Designing a minibinder against a UspA domain protein

The target is a UspA domain protein with this sequence: MGRIVVGVDGSDQSIKALRWAVRQAELTGDTVEAVNSWEYPATSWASMMPGLPEDFDPQAVATVALNEALEEALGAEGAARVEKVVVIGNAALTLVERSKGAELLVVGARGYSGFKATLLGSVSLHVTQHATCPVTVVHE

We start from this 82-residue minibinder: HERVLSAELYHVQFLQPKVKDGITYYILIVISEDGVTVLIPFKETEELNKVLPKLRDGDIILVTFREKDGEYSVRIRIVKKK

Predicted starting complex, target first:
Amino acid sequence: MGRIVVGVDGSDQSIKALRWAVRQAELTGDTVEAVNSWEYPATSWASMMPGLPEDFDPQAVATVALNEALEEALGAEGAARVEKVVVIGNAALTLVERSKGAELLVVGARGYSGFKATLLGSVSLHVTQHATCPVTVVHE
Amino acid sequence: HERVLSAELYHVQFLQPKVKDGITYYILIVISEDGVTVLIPFKETEELNKVLPKLRDGDIILVTFREKDGEYSVRIRIVKKK
């Protein structure tokens, strides 16, 4: 009963990584934990939004978005079997933290379409260097 | 006078409205070119009400962050449809 952690941001590559992780978990009898990290914009304008409603809950909205991405990728029943973790913060650092005690960490390669393909994105590179469990990078 | 604080390109992921006291607010979830998930909260405006219905998952948008007299606002322009 191991735990497979997968980074999901809703991109096509992260959805491929998610599907791979679910298939792997089915073969091994492990559970899947889908992790989404989010941030406010880089500007300091969040401190200038005093007019937002008191019940404005970005965490809840991000959770709805993650659920919808999982349901689109896996169907309602498949999505229900995946544990969902939504955290404000840096994605790479969050995934490294979640890798503690995990059987496997799964991420998309996030190859940039520019000049040279095949290289890891910044999140994938960081987690392969720092995770405390094996890492699988899922390519297209 | 309005000041432009920044303008950033994003991929649209999700838009959630919320109504409070007859005013609609939004959380727009986008992905930056660096792959960072960003949540952009903002209040409705006449300008935004014309563009928001046209947004589709995966569209590339330019989000301009503006300030006037201590108040934050955003402008959204569709740069490329998916």

At the site, the binder's third strand pairs with a target strand, its Thr37 and Leu39 forming backbone hydrogen bonds to the target's Glu39. Alongside, the binder's first two strands cover the target helix bearing Val61 and the loop holding Leu52, Pro53 and Phe56. All the structures and outcomes we will discuss are computed, and none has been measured in a laboratory.

1. We begin with Ser6→Tyr, Val38→Lys and Pro41→Phe. Ser6, on the first strand, grazes the target's Thr43. On the third strand, Val38 rests against the target's Pro41, while the binder's own Pro41 meets target residues Tyr40, Met49 and Leu52. Predicted binding is far weaker, and no reliable pose emerges. Added bulk or a charge against a nonpolar surface could be responsible, but we cannot separate the three mutations.

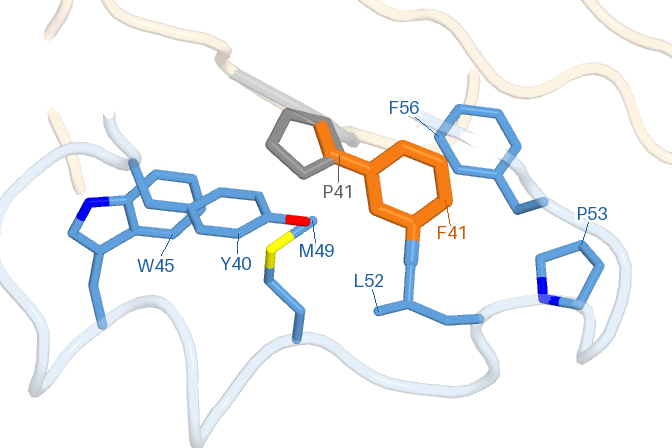
Pro41→Phe is shown with the old side chain in gray, the new one in orange, and target residues including Tyr40, Met49 and Leu52 in blue. Each close-up shows one of several predicted models, with close polar atoms joined by dashes; only those that persist from model to model count as bonds in the text.

2. Next come Leu39→Phe, Glu67→Gly and Tyr72→Glu. Leu39 sits against the target's Trp38 and Pro58, Glu67 has no lasting contact, and Tyr72, on the fifth strand, touches the target's Met48. This variant ranks lower than the start. Its placement is uncertain, so crowding at position 39 and the loss of a ring against methionine are only possibilities.

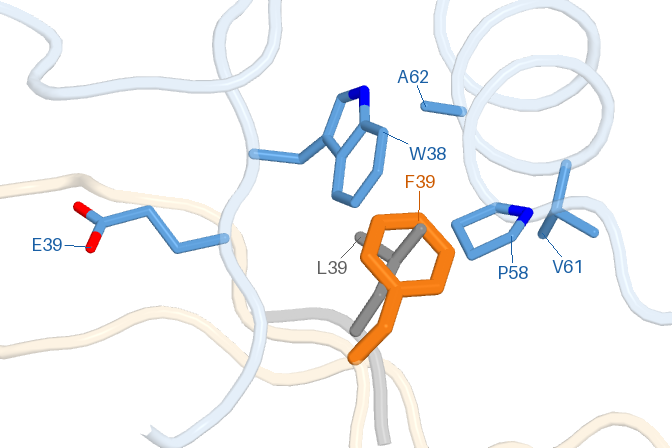
Leu39→Phe is shown near the target's Trp38, Glu39 and Pro58.

3. Now we try Phe14→Leu, Ile29→Thr and Pro41→Leu. Phe14 spans Val61, Val64, Ala65 and Glu68 on the target helix, Ile29 also touches Val61, and Pro41 meets the target's Tyr40, Met49 and Leu52. The result is expected to be a far weaker binder. We have no trustworthy pose, though two smaller side chains may leave the helix poorly covered.

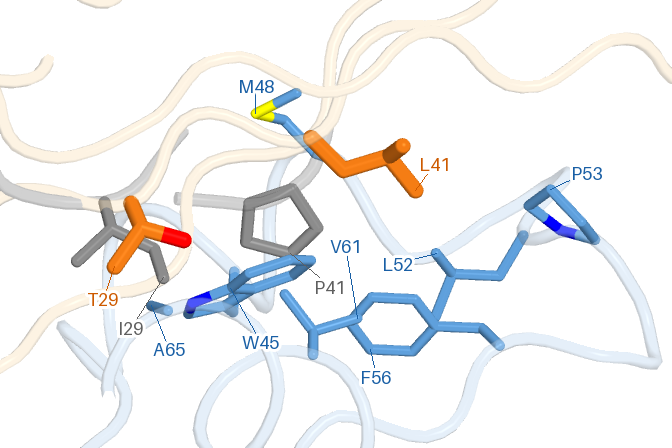
Pro41→Leu and Ile29→Thr appear with the target's Leu52, Phe56, Val61 and Ala65.

4. This trial combines Ser6→Gly, His11→Glu and Pro41→Trp. Ser6 skims the target's Thr43, His11 on the same strand has no steady partner, and Pro41 lies against the target's Tyr40, Met49 and Leu52. Predicted binding is stronger, and this becomes the best design so far. The binder shifts, and Trp41 keeps those neighbors, adds the target's Pro50 and Gly51, and hydrogen-bonds to the Pro50 backbone. Glu11 hydrogen-bonds to the target's Ser113, while Gly6 only brushes its Trp45. Either new bond could help, but neither is tested alone.

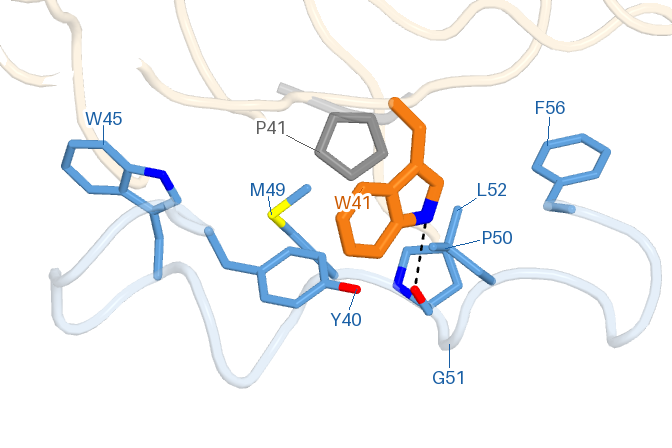
Pro41→Trp is shown among the target's Tyr40, Met49, Pro50 and Leu52.

5. Carrying those three forward, we add Glu8→Ile, Leu39→Trp and Phe65→Trp. Glu8 and Phe65 both touch the target's Trp45, and Leu39 lies against its Trp38 and Pro58. The design ranks far lower and cannot be placed with confidence. Tryptophan may be too bulky beside the paired backbones at position 39, although the other mutations could matter as much.

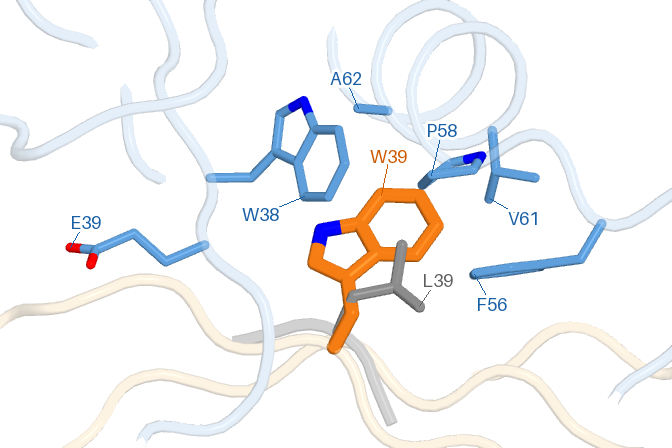
Leu39→Trp appears beside the target's Trp38, Phe56 and Pro58.

6. Lys82→Arg changes the binder's C-terminal residue, which forms a salt bridge with the target's Asp12. Predicted binding is about the same, so lysine stays. Arginine makes the same bridge, suggesting that either positive side chain serves here.

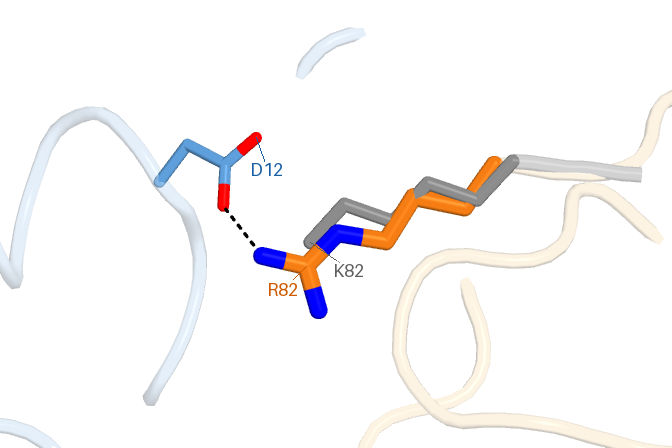
Lys82→Arg is shown with the target's Asp12.

7. Ile29→Leu alters a second-strand residue that touches the target's Val61 and Ala62. The variant is predicted to bind worse. Leucine keeps Ala62 but loses Val61, as does the binder's Gln16. Since leucine and isoleucine are the same size, the position of the branch probably matters for fitting this helix.

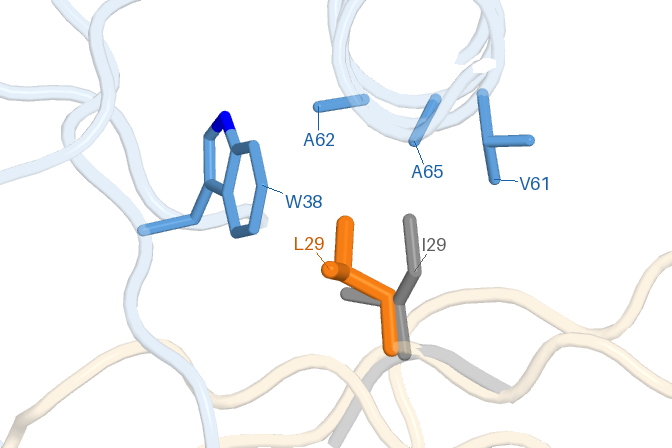
Ile29→Leu is shown near the target's Val61, Ala62 and Ala65.

8. Here we make Phe14→Met, Ile29→Val and Leu39→Phe together. The first two residues cover the target helix around Val61, and Leu39 contacts the target's Trp38 and Pro58. Predicted binding is far weaker, with no dependable pose to inspect. All three replacements are hydrophobic, which suggests that this surface needs particular shapes as well as nonpolar chemistry.

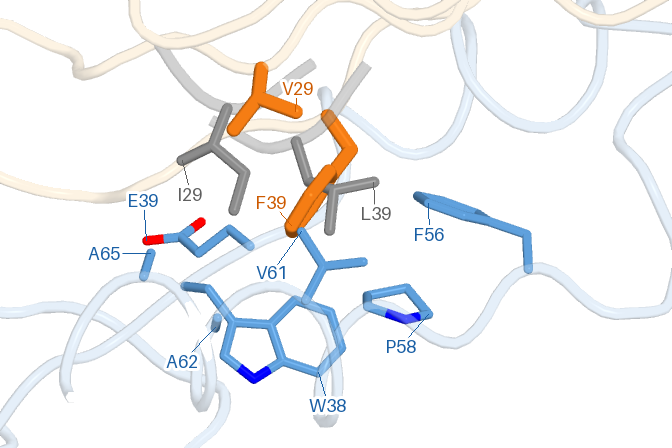
Leu39→Phe and Ile29→Val appear with the target's Trp38, Pro58 and Val61.

9. Asp57→Lys reverses the charge of a binder loop residue lying close to the target's Glu72. This design ranks far higher and becomes the best design so far. Lys57 rests against the target's Gly10 and hydrogen-bonds to its backbone, and elsewhere the binder's Lys18 regains a salt bridge to the target's Asp55. The likely explanation is relief of the repulsion between two acids, perhaps helped by the new bonds.

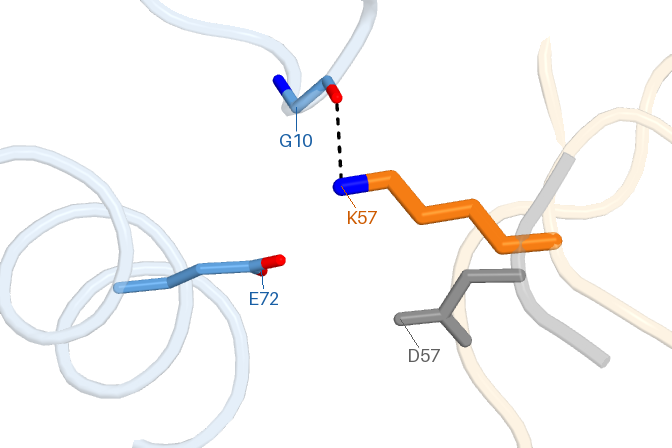
Asp57→Lys is shown with the target's Gly10 and Glu72.

10. With Lys57 in place, we try Val36→Asn on the third strand, where valine leans on the target's Glu39. The variant is expected to be a weaker binder. The pose moves, and asparagine hydrogen-bonds to the target's Asn90 and the backbone of its Ala91. In this setting, those bonds may not repay the lost packing, which includes that of the binder's Gln16 and Lys18 against the target's Phe56.

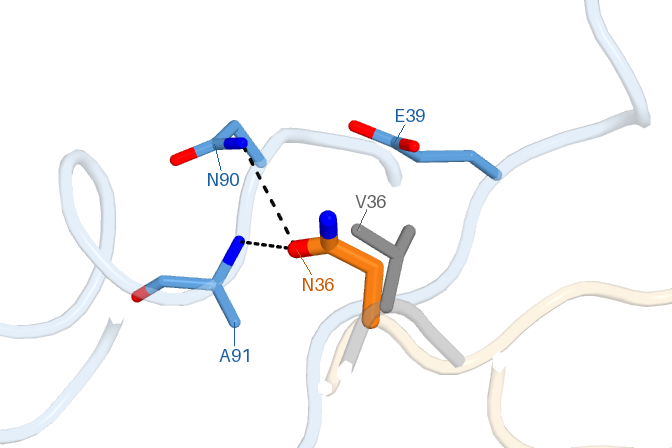
Val36→Asn appears near the target's Glu39, Asn90 and Ala91.

11. Now Val36→Asn comes with Gln16→Lys and Trp41→Pro. On the target, Val36 touches Glu39, Gln16 touches Phe56 and Val61, and Trp41 spans Tyr40, Met49, Pro50, Leu52 and Pro58. The ranking is essentially unchanged, and we keep the best design so far. Asn36 makes the same two bonds, and Lys16 retains only Val61. Proline loses the bond to Pro50 but meets the target's Tyr40, Met48, Leu52 and Phe56. The two added mutations together seem to offset the cost of asparagine.

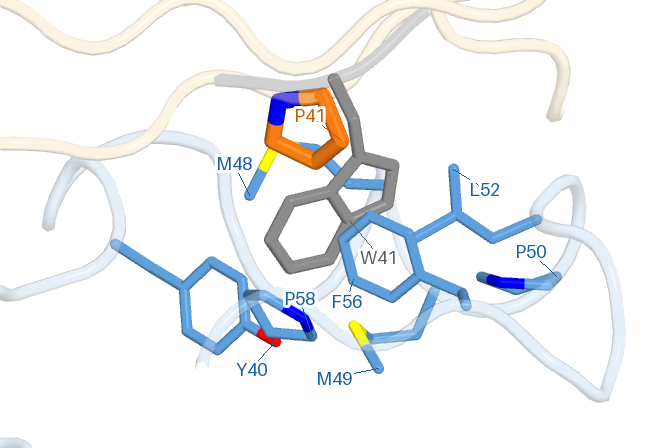
Trp41→Pro is shown among the target's Tyr40, Met48, Leu52 and Phe56.

12. Lys20→Gln changes a first-strand residue resting on the target's Pro53. Predicted binding is weaker. Glutamine keeps Pro53 and even adds contact with the target's Glu54, including a hydrogen bond to its backbone. A positive charge may simply be worth more beside this acidic loop, which also carries Asp55.

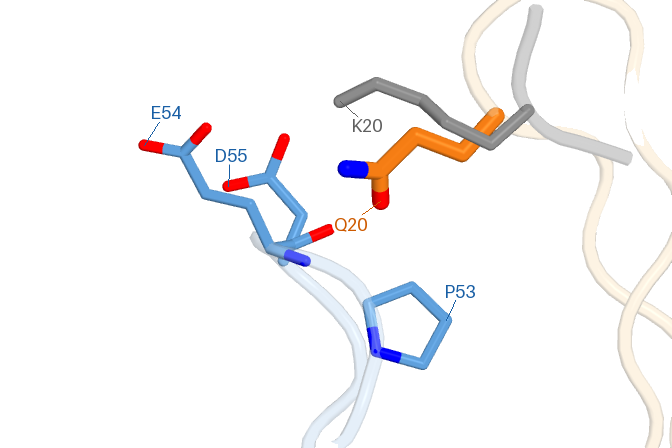
Lys20→Gln appears beside the target's Pro53, Glu54 and Asp55.

13. We turn to Ala7→Leu, Gln16→Val and Trp41→Val. Ala7 grazes the target's Trp45, Gln16 meets its Phe56 and Val61, and Trp41 covers the patch around its Pro50. The design is predicted to bind far worse. Leu7 finds no steady partner, Val16 keeps only Val61, and Val41 reaches just the target's Leu52 and Phe56. Valine may fit that patch poorly, but the binder's Lys18 also loses its salt bridge, and no single mutation can be blamed.

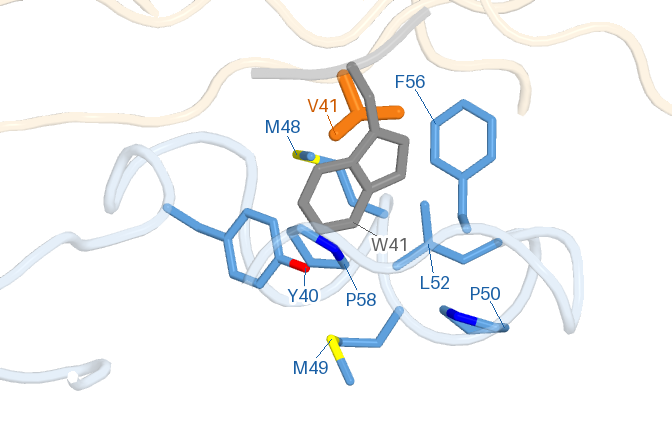
Trp41→Val is shown with the target's Tyr40, Pro50, Leu52 and Phe56.

14. Val38→His, Ile60→Tyr and Tyr72→Met fall on the third, fourth and fifth strands. On the target, Val38 touches Pro41, Ile60 touches Gly114 and Phe115, and Tyr72 covers Met48, Met49 and Pro50. This combination ranks lower. His38 adds hydrogen bonds to the target backbone at Glu39 and Tyr40, but Tyr60 loses steady contact and Met72 gives up Pro50. The lost packing plausibly outweighs the new bonds.

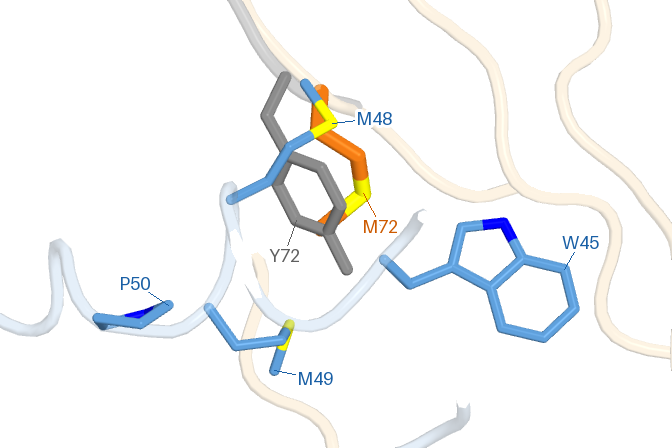
Tyr72→Met appears near the target's Met48, Met49 and Pro50.

15. Lys57→Glu replaces the loop lysine that hydrogen-bonds to the backbone of the target's Gly10. Predicted binding is far weaker. That bond disappears, and a negative charge again sits near the target's Glu72. Both acids have now fared much worse than lysine in single-mutation comparisons, which supports charge as the explanation.

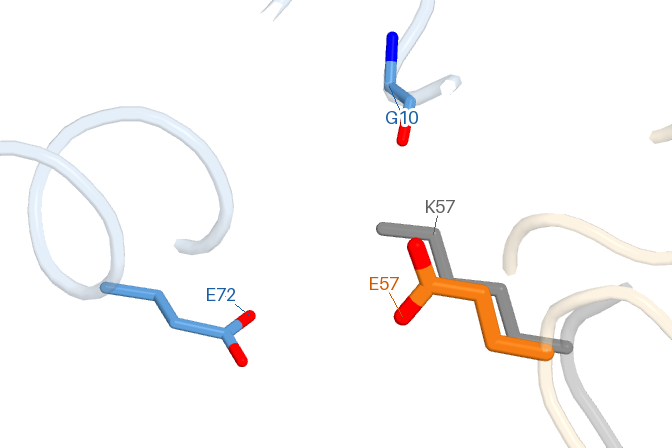
Lys57→Glu is shown with the target's Gly10 and Glu72.

16. This trial joins Ile27→Ser with Val36→Asn and Trp41→Pro. Ile27, on the second strand, contacts the target's Leu52, Phe56, Pro58 and Val61, while Val36 touches its Glu39 and Trp41 covers the patch around its Pro50. The variant is predicted to bind better and becomes the best design so far. In a shifted pose, Ser27 keeps only Val61, Asn36 bonds to the target's Ala91 backbone, and proline meets its Met48, Leu52 and Phe56. The binder's Glu11 gains contact with the target's Tyr112 and a bond to its Ser113 backbone. The mutated residues' own contacts do not readily explain the gain, though smaller side chains may let the binder settle differently.

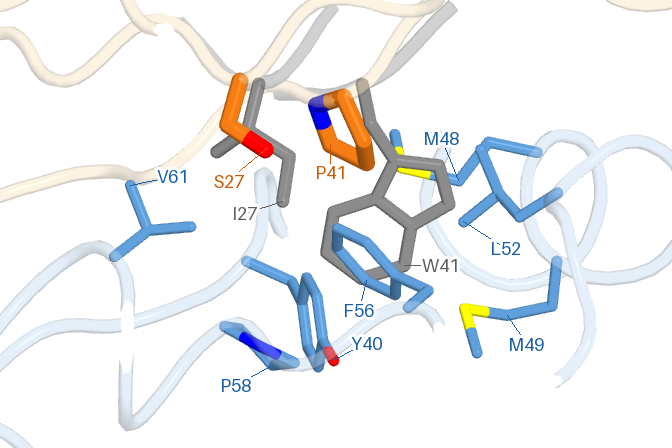
Trp41→Pro and Ile27→Ser appear with the target's Met48, Leu52, Phe56 and Val61.

17. On this new background we revisit Lys82→Arg, where lysine still pairs with the target's Asp12. Predicted binding hardly changes, and we retain lysine. Arginine again preserves the salt bridge, presumably because the charge is the same.

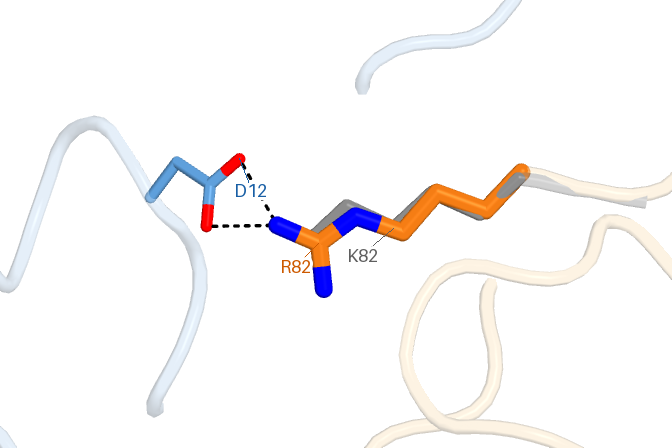
Lys82→Arg appears beside the target's Asp12.

The best design overall comes from trial 16 and ranks far higher than the start. It carries Ser6→Gly, His11→Glu, Ile27→Ser, Val36→Asn and Asp57→Lys, with proline back at position 41, and its interface is predicted with confidence.

Here is its sequence: HERVLGAELYEVQFLQPKVKDGITYYSLIVISEDGNTVLIPFKETEELNKVLPKLRKGDIILVTFREKDGEYSVRIRIVKKK

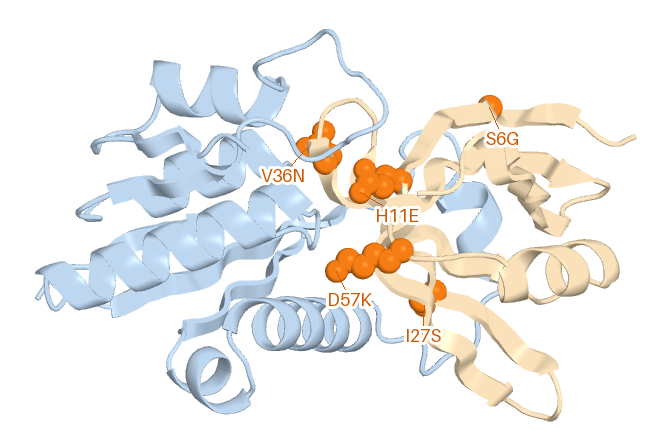
The whole final complex is shown with the target in pale blue, the binder in pale orange, and side chains that differ from the start as orange spheres.

So what does this target want? The predictions favor a binder strand paired with the target's Glu39 through Thr37 and Leu39, flanked by well-fitted hydrophobic side chains: Phe14 and Ile29 on the target's Val61 helix, Ile60 by its Tyr112, and Tyr72 on its Met48. Around that core, they favor positive charges facing the target's acids: most clearly Lys57 near Glu72, then Lys20 near Asp55, with either lysine or arginine at position 82 near Asp12.

Other preferences come as packages. The binder's Glu11, which bonds to the target's Ser113, is never tested alone. Tryptophan and proline at binder position 41 both appear in improved designs, and the binder's Asn36 ranks lower alone but higher alongside Ser27 and Pro41. The predictions argue against an acid at binder position 57, glutamine at 20 and leucine at 29. Less certainly, because other mutations always accompany them, they also argue against an aromatic ring at 39 and against giving up the ring at 14.